A phenylalanine, set in a loop with lysines and arginines nearby, is the most distinctive residue of this site on the site-specific DNA-methyltransferase (adenine-specific) from Methanococcus maripaludis. The binder is a 65-residue minibinder. All structures here are models, and every statement about binding rests on a computed assessment of the interface, not on a measurement.

Target sequence: MHRKAKPFLKWAGGKRRLLTQFEDHYPEGLKNGKIKKYVEPFLGGGAVYLGLQSKYKFKKVVLNDINHELMLSYKTVQNNIDELISILKPIEENFNKMNFESQKMQYYKIRNEYNIEKSNIDKNKSENIIENVARFIFLNKTCFNGLYRLNKKGMFNVPFGRYLRPRIFDEPTLRGVNKALKGVKLLCDDYKGVEKHISIDKETFVYIDPPYRPLPETVSFTSYSKEDFLEKDQVDLSNWFKYLDKKGAYLMLSNSDPTNTNPKDRFFEDHYGGFNIDKVCAGRIINSRVNGRRKITELVIKNYPK

Starting binder: MEKSIFRNLEAVKEFLEEVKENFEDVSEELYQKLKSKLDKGEIGIEEFFELLEEFLGVEVYYEVR

Computed backbone of the complex, before any changes:
Amino acid sequence: MHRKAKPFLKWAGGKRRLLTQFEDHYPEGLKNGKIKKYVEPFLGGGAVYLGLQSKYKFKKVVLNDINHELMLSYKTVQNNIDELISILKPIEENFNKMNFESQKMQYYKIRNEYNIEKSNIDKNKSENIIENVARFIFLNKTCFNGLYRLNKKGMFNVPFGRYLRPRIFDEPTLRGVNKALKGVKLLCDDYKGVEKHISIDKETFVYIDPPYRPLPETVSFTSYSKEDFLEKDQVDLSNWFKYLDKKGAYLMLSNSDPTNTNPKDRFFEDHYGGFNIDKVCAGRIINSRVNGRRKITELVIKNYPK
Amino acid sequence: MEKSIFRNLEAVKEFLEEVKENFEDVSEELYQKLKSKLDKGEIGIEEFFELLEEFLGVEVYYEVR
Repeated sequence: MHRKAKPFLKWAGGKRRLLTQFEDHYPEGLKNGKIKKYVEPFLGGGAVYLGLQSKYKFKKVVLNDINHELMLSYKTVQNNIDELISILKPIEENFNKMNFESQKMQYYKIRNEYNIEKSNIDKNKSENIIENVARFIFLNKTCFNGLYRLNKKGMFNVPFGRYLRPRIFDEPTLRGVNKALKGVKLLCDDYKGVEKHISIDKETFVYIDPPYRPLPETVSFTSYSKEDFLEKDQVDLSNWFKYLDKKGAYLMLSNSDPTNTNPKDRFFEDHYGGFNIDKVCAGRIINSRVNGRRKITELVIKNYPK
Repeated sequence: MEKSIFRNLEAVKEFLEEVKENFEDVSEELYQKLKSKLDKGEIGIEEFFELLEEFLGVEVYYEVR
């Protein structure tokens, strides 16, 4: 049993605050040791795996995300932790000595260096992968809202975040994640690609945390990144869920709750009918045009009873 | 979540320029609308970030101090 670990990155759709509620939703086979394998096809910030590994033992773990830069960061924490930390320390020290205008200039300098080396990495010509993972972590902690967004040319384009004395990294957190990733298979593939590396069967727990289905009333940007997850992809995912169910796996899937804004939206009932569709309280506000902030729910869909 | 710090309305106006310069998703039309409303005092800092949340599709964490 490794010590408790927590995410080292800001990442959209993070589940750290939901982990207490999730404990009541995990399958019984996880708690009694019958489940031996864990798969997370949409890893993101990794809160669910990091929480589970501190409490439960798995014989095999496969963690996947399609985001190449994200998965490079996990692989570097897994395999090169000491060198990564040695690069991060002076970056943080130098940044924290700067006034606001110097920090702004430094942010954009590092963002430019990141994008140049990202291009080399994409062409398999980089000798500086660990250095660029350090830049990725720096940008994640200093960019606006912790966003990860690329322009059409594949370049990271998030502006400076304007934080007062940001923490670039936390060494205990990184070392905790390093230990939690020992022996773990890290993939950078489409979500179905996990099946190439593990037999998904009755001893397998799969936590599925896709990009959330957008609510029509709240989406004001047109997303066109190569990571777009459209309505057709949500349908395809539901078919994969049913396929995995037939293989005997224990499945838990998170998604948006459309009934927060439209009680007549039946997408999840239509595509996941016959499975347990539950709600958890996210404590977040979706509708910014209403005065004040309101509680919202998110879905947890399971192929097993509570 | 760490909050972006803005000292005053002028800092928010500067940030709008950075948003326009960096985010491809912000059209010239939307930018000009936001800039005009902010310059004319038709919206304040809180309302500006509510509109930005709508455009980004995510919750934005900020503080004025």

That phenylalanine is target F144, and binder residues F15, L52 and V60 start out packed against it. Target residues named below are numbered above 100, except for target K10; the rest belong to the binder. Each variant is built on and compared with the template, the best design so far.

## Variant 1: N22S

N22, in the binder's first helix, hydrogen bonds to target R111, packs on P159 and uses its backbone to bond with N157. Substituting serine is predicted to strengthen binding.

S22 keeps these interactions and adds a hydrogen bond to the backbone of N157, while binder E24 gains one to N151. A short hydroxyl side chain seems to fit this polar spot better than the longer amide. N22S enters the template.

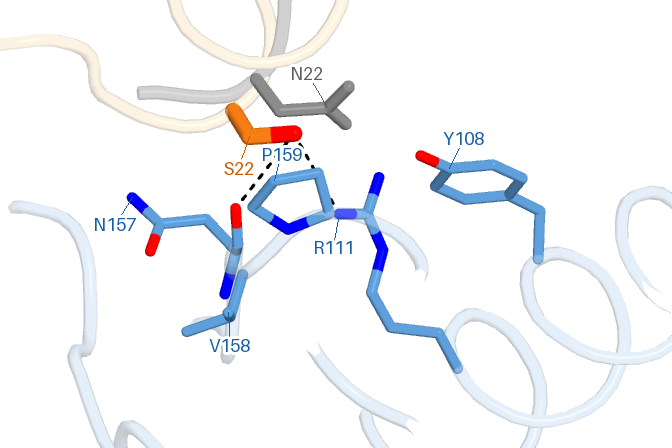
N22S beside target R111, N157 and P159, with the old side chain in gray, the new one in orange and target residues in blue. The close-ups each come from a single predicted structure, whose polar contacts are dashed; the text counts only contacts that most of the models share.

## Variant 2: L52Y

L52, in the third helix, rests against target F144. With tyrosine there, the variant scores below the template.

Y52 still packs on F144, and binder F6 and V19 pick up contacts, but S22 loses its hold on R111, N157 and P159. The larger ring may shift the binder enough to disturb that distant patch. Leucine stays.

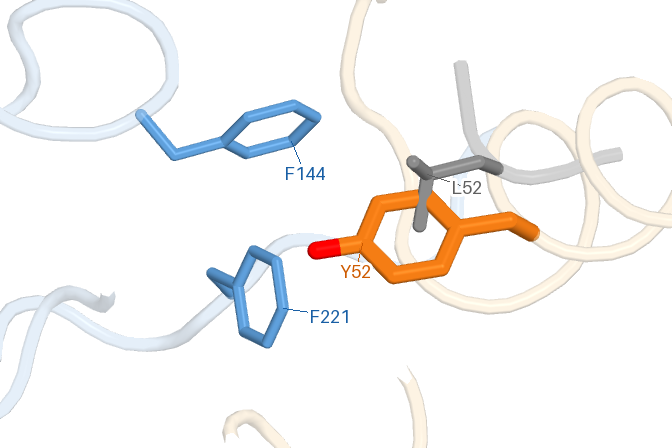
L52Y with target F144 and F221.

## Variant 3: K3S and E24R

Both positions lie in loops: K3 only grazes target R162 and Y163, while E24 packs on N151 and hydrogen bonds to it. Predicted binding is reduced.

S3 is as peripheral as the lysine was. R24 finds no lasting partner, and S22 again loses its contacts. A positive charge near target K152 is a plausible cause, although the two substitutions are not tested separately. Neither is kept.

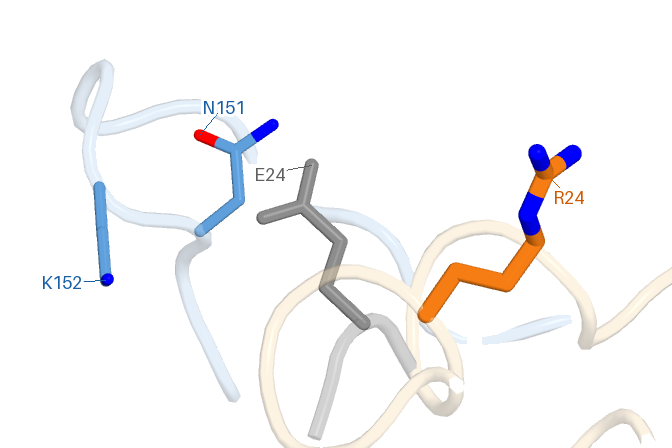
E24R near target N151 and K152.

## Variant 4: E24D and F55H

E24 again starts out bonded to target N151, and F55, in the third helix, brushes F221 and T222. Together, these substitutions are predicted to stabilize the complex.

D24 packs on N151 and now hydrogen bonds to the backbone of K152, whereas H55 remains at the fringe of F221. The shorter acid may hold its carboxylate more firmly against the target loop, but the gain belongs to the pair. Both are carried forward.

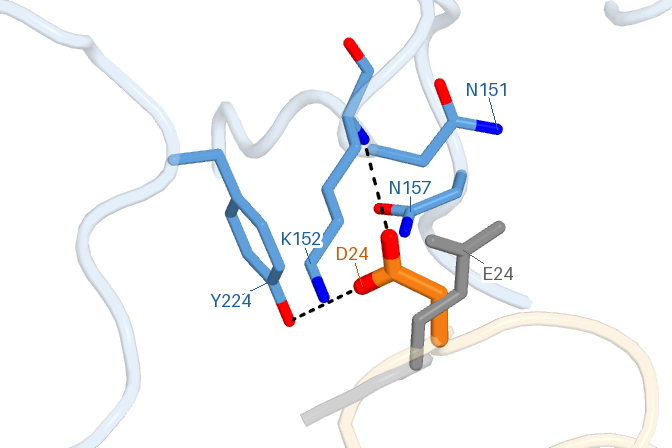
E24D with target N151, K152, N157 and Y224.

## Variant 5: E14L and D24E

E14, in the first helix, has only a glancing contact with target R162, and D24 engages N151 and the K152 backbone. This variant scores below the template.

L14 stays marginal, and E24 reproduces the aspartate's contacts. Binder E18 gains a salt bridge to K104 and F23 meets N157, but S22 slips off P159. These mixed changes do not identify which substitution is responsible, and both are dropped.

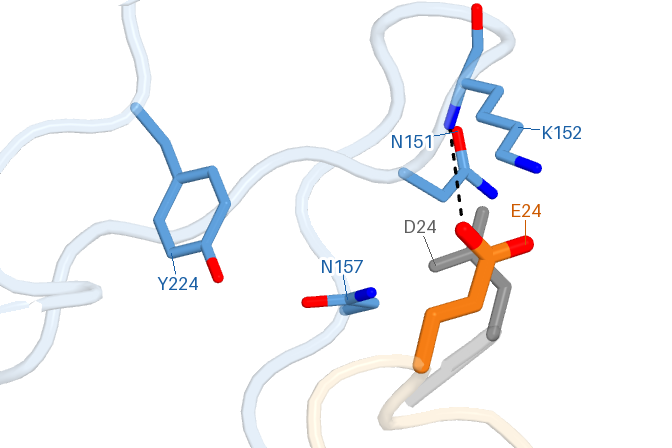
D24E with target N151, K152, N157 and Y224.

## Variant 6: E14K and V19I

These first-helix residues hardly reach the target, with E14 near R162 and V19 near P159. The pair is predicted to weaken binding.

Neither new side chain makes closer contact, though binder E2 gains packing on P166 and E18 pairs with K104. Lysine may be unwelcome beside R162, or isoleucine may crowd the binder's core; the contacts do not settle it. The template stands.

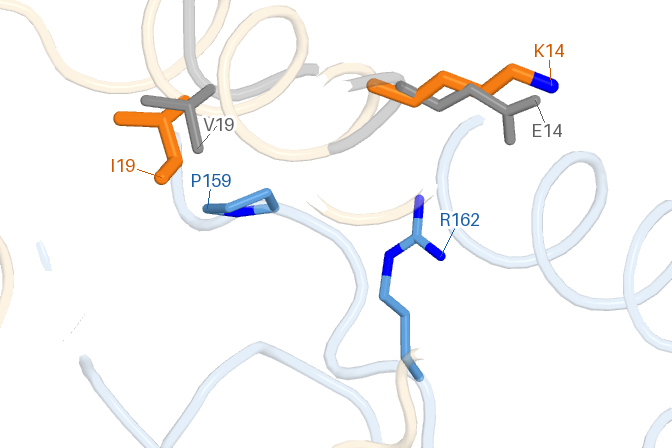
E14K and V19I near target R162 and P159.

## Variant 7: V58I

V58, in the loop after the third helix, packs on target L147. Lengthening it to isoleucine is predicted to destabilize the complex.

I58 reaches both L147 and F144, but binder L52 loses its contact with F144. The extra carbon appears to displace a neighbor instead of filling empty space, so valine is retained.

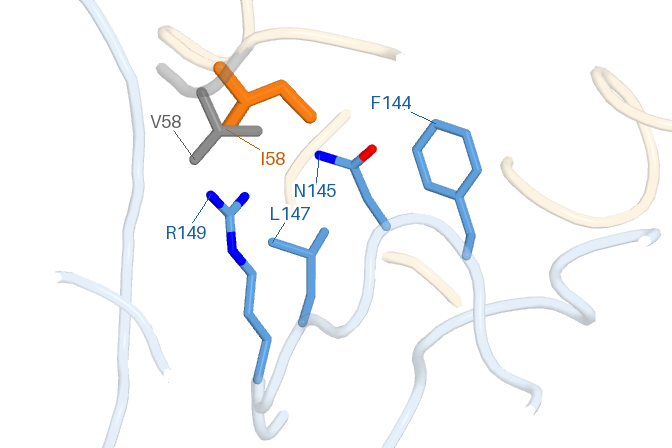
V58I among target F144, N145, L147 and R149.

## Variant 8: Y61T

The backbone of Y61 hydrogen bonds to target N145. With threonine in this loop position, predicted binding is reduced.

The bond disappears, leaving T61 scarcely in touch with N145. A side chain can matter even when the contact is through the backbone: branched threonine may favor a different local conformation. Tyrosine remains.

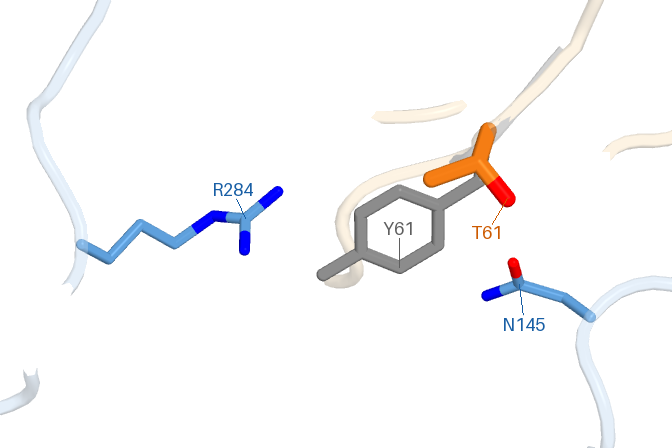
Y61T with target N145 and R284.

## Variant 9: D25S and L52V

Loop residue D25 forms a salt bridge with target R149 and both packs on and hydrogen bonds to Y224, while L52 sits on F144. The variant scores far below the template.

S25 only packs on T222, and V52 has no stable contact. Binder F49 moves onto F144, and E2 loses its salt bridge to target K10. Removing a charge pair and a hydrophobic contact together probably explains the large drop, though their shares are unknown. Both substitutions are discarded.

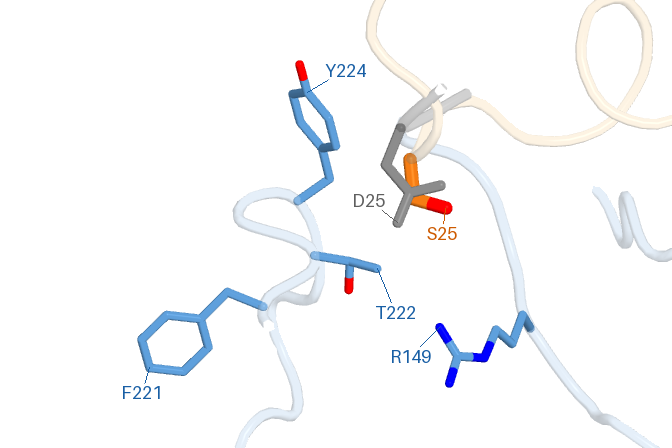
D25S near target R149, F221, T222 and Y224.

## Variant 10: S22V

In the current template, S22 hydrogen bonds to target R111 and packs on P159. Valine is predicted to weaken binding.

V22 merely packs on N157, and binder D24 loses its bond to the K152 backbone. Valine is small but cannot hydrogen bond through its side chain. Taken with the asparagine result, this suggests the position needs to be both compact and polar. Serine stays.

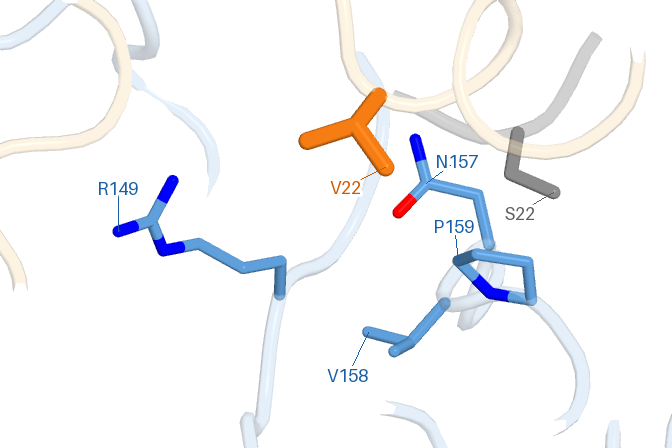
S22V with target R149, N157, V158 and P159, the old binder laid onto the new pose.

## Variant 11: F15I

F15 projects from the first helix to pack on target F144, P159 and R162. Isoleucine here is predicted to destabilize the complex severely.

The variant has no reliably modelled pose, so its contacts cannot be interpreted. A flat ring probably spans these target residues in a way that a shorter, branched side chain cannot. The template keeps F15.

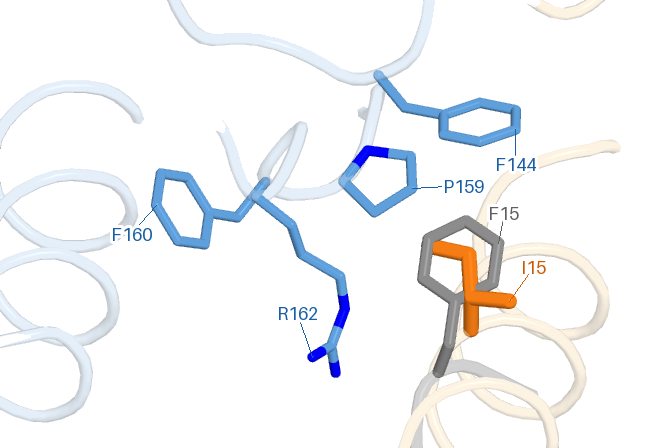
F15I with target F144, P159, F160 and R162.

## Variant 12: L56D

L56, in the third helix, lies just at the edge of target F144 and R149. With aspartate, predicted binding is greatly reduced.

D56 packs on F221, as does binder V26, while L52 comes away from F144. The leucine may support the hydrophobic cluster around F144 from behind, where a charge would be costly even with R149 nearby. The substitution is not adopted.

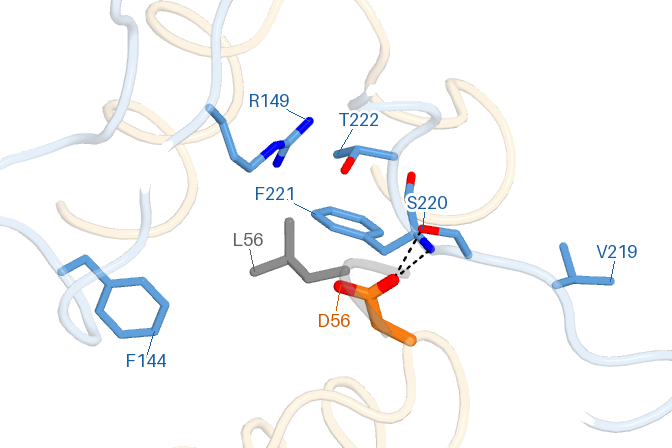
L56D near target F144, R149, S220 and F221.

## Variant 13: M1F and L51A

Neither M1, at the binder's N terminus, nor L51, in the third helix, has a persistent target contact. Predicted binding is essentially unchanged.

The replacements stay clear of the target too. Binder D25 gains a salt bridge to K226 and E2 loses its own to target K10, changes that may offset each other. The template remains as it is.

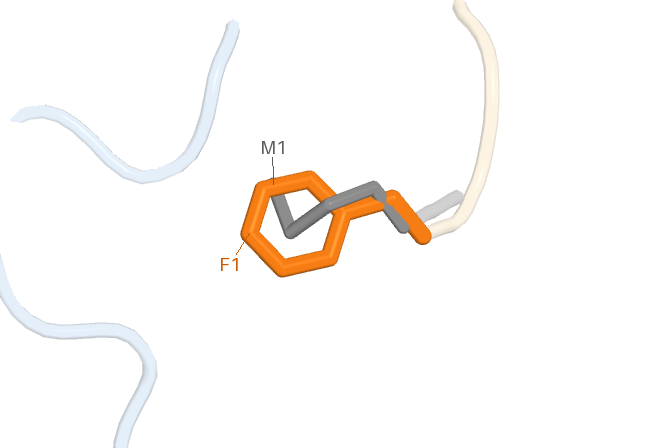
M1F, with no target residue close enough to be drawn.

## Variant 14: I43E

I43, in the third helix, makes no regular contact with the target. The glutamate variant scores above the template.

E43 does not engage the target either, and the only new contact is binder E54 packing on F221. Extra negative charge may suit this basic site, or the helix may settle differently, but no direct interaction explains the gain. I43E joins the template.

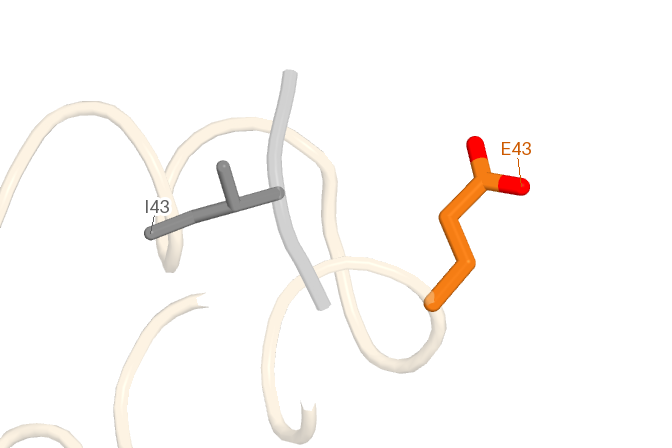
I43E, with the old binder laid onto the new pose and no target residue close enough to be drawn.

## Variant 15: S4Y

S4, in the binder's first strand, hydrogen bonds to the backbone of target G161. Tyrosine is predicted to weaken binding sharply.

Y4 packs on F144, N145 and Y163 and hydrogen bonds to N145 and Y163. However, the G161 bond is gone, as is the backbone pairing of binder I5 with R162. E18 also stops packing on Y108, and E50 on R289. The ring probably pries the strand away, a cost its own contacts cannot repay. Serine is retained.

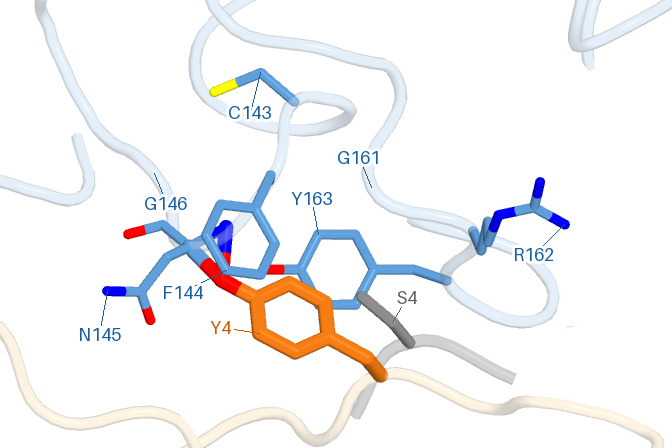
S4Y among target F144, N145, G161, R162 and Y163.

## Variant 16: R65M

R65, the binder's C-terminal residue, skims target L164. With methionine, the variant scores about level with the template.

M65 has no consistent contact. Binder E50 loses its salt bridge to R289 and E54 leaves F221, which suggests that these outlying contacts contribute little. The substitution is not carried forward.

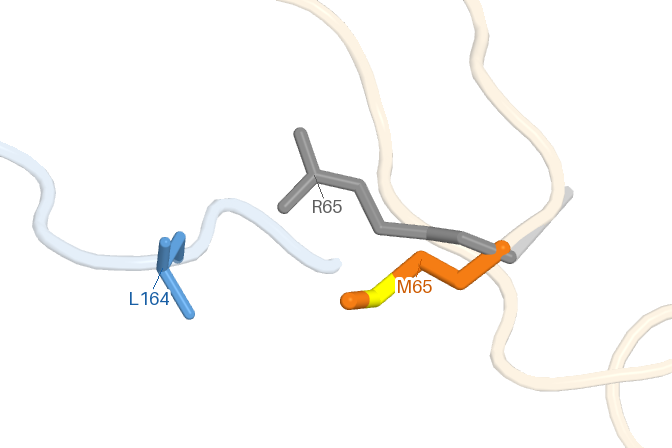
R65M near target L164.

## Variant 17: F15W

Tryptophan replaces F15, the ring that lies against target F144, P159 and R162. Predicted binding is reduced.

W15 still packs on F144 and R162 and adds a hydrogen bond to the F160 backbone, but it loses P159. Binder E18 trades its salt bridge with R162 for one with K104, and Y61 lets go of N145. Tryptophan fares better than isoleucine did, consistent with a site that prefers an aromatic ring but fits the smaller one best. F15 stays.

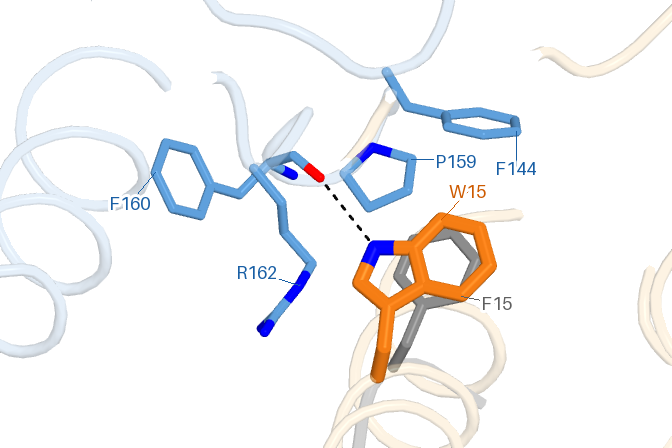
F15W with target F144, P159, F160 and R162.

## What this target wants

The best design is variant 14, which carries N22S, E24D, I43E and F55H. It scores far above the starting binder, and its interface is modelled with confidence.

Final binder: MEKSIFRNLEAVKEFLEEVKESFDDVSEELYQKLKSKLDKGEEGIEEFFELLEEHLGVEVYYEVR

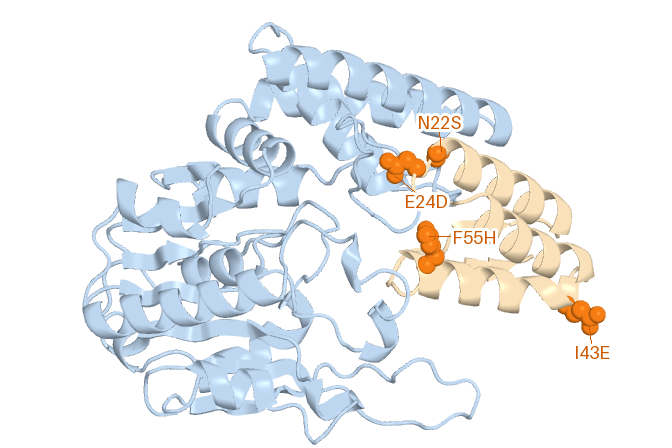
The whole final complex, with the target in pale blue, the binder in pale orange and the side chains that differ from the start as orange spheres.

The predictions favor a closely fitted hydrophobic center: phenylalanine at binder position 15 against target F144, P159 and R162, with L52 and V60 on F144, V58 on L147 and L56 close by. Around it they favor serines at 4 and 22, bonding to the G161 backbone and R111, and intact backbone bonds from I5 to R162 and from Y61 to N145.

Acidic side chains suit the basic rim in these models. D25 pairs with R149, E18 with R162, and D24 bonds to the K152 backbone, although positions 24 and 25 are tested only in combination and E18 not at all. Glutamate at 43 helps without direct contact.

The predictions argue against extra bulk at 4, 15, 52 or 58, losing the ring at 15 or 61, a nonpolar residue at 22 and a charge at 56. New contacts around F144 do not pay when they displace the ones already there.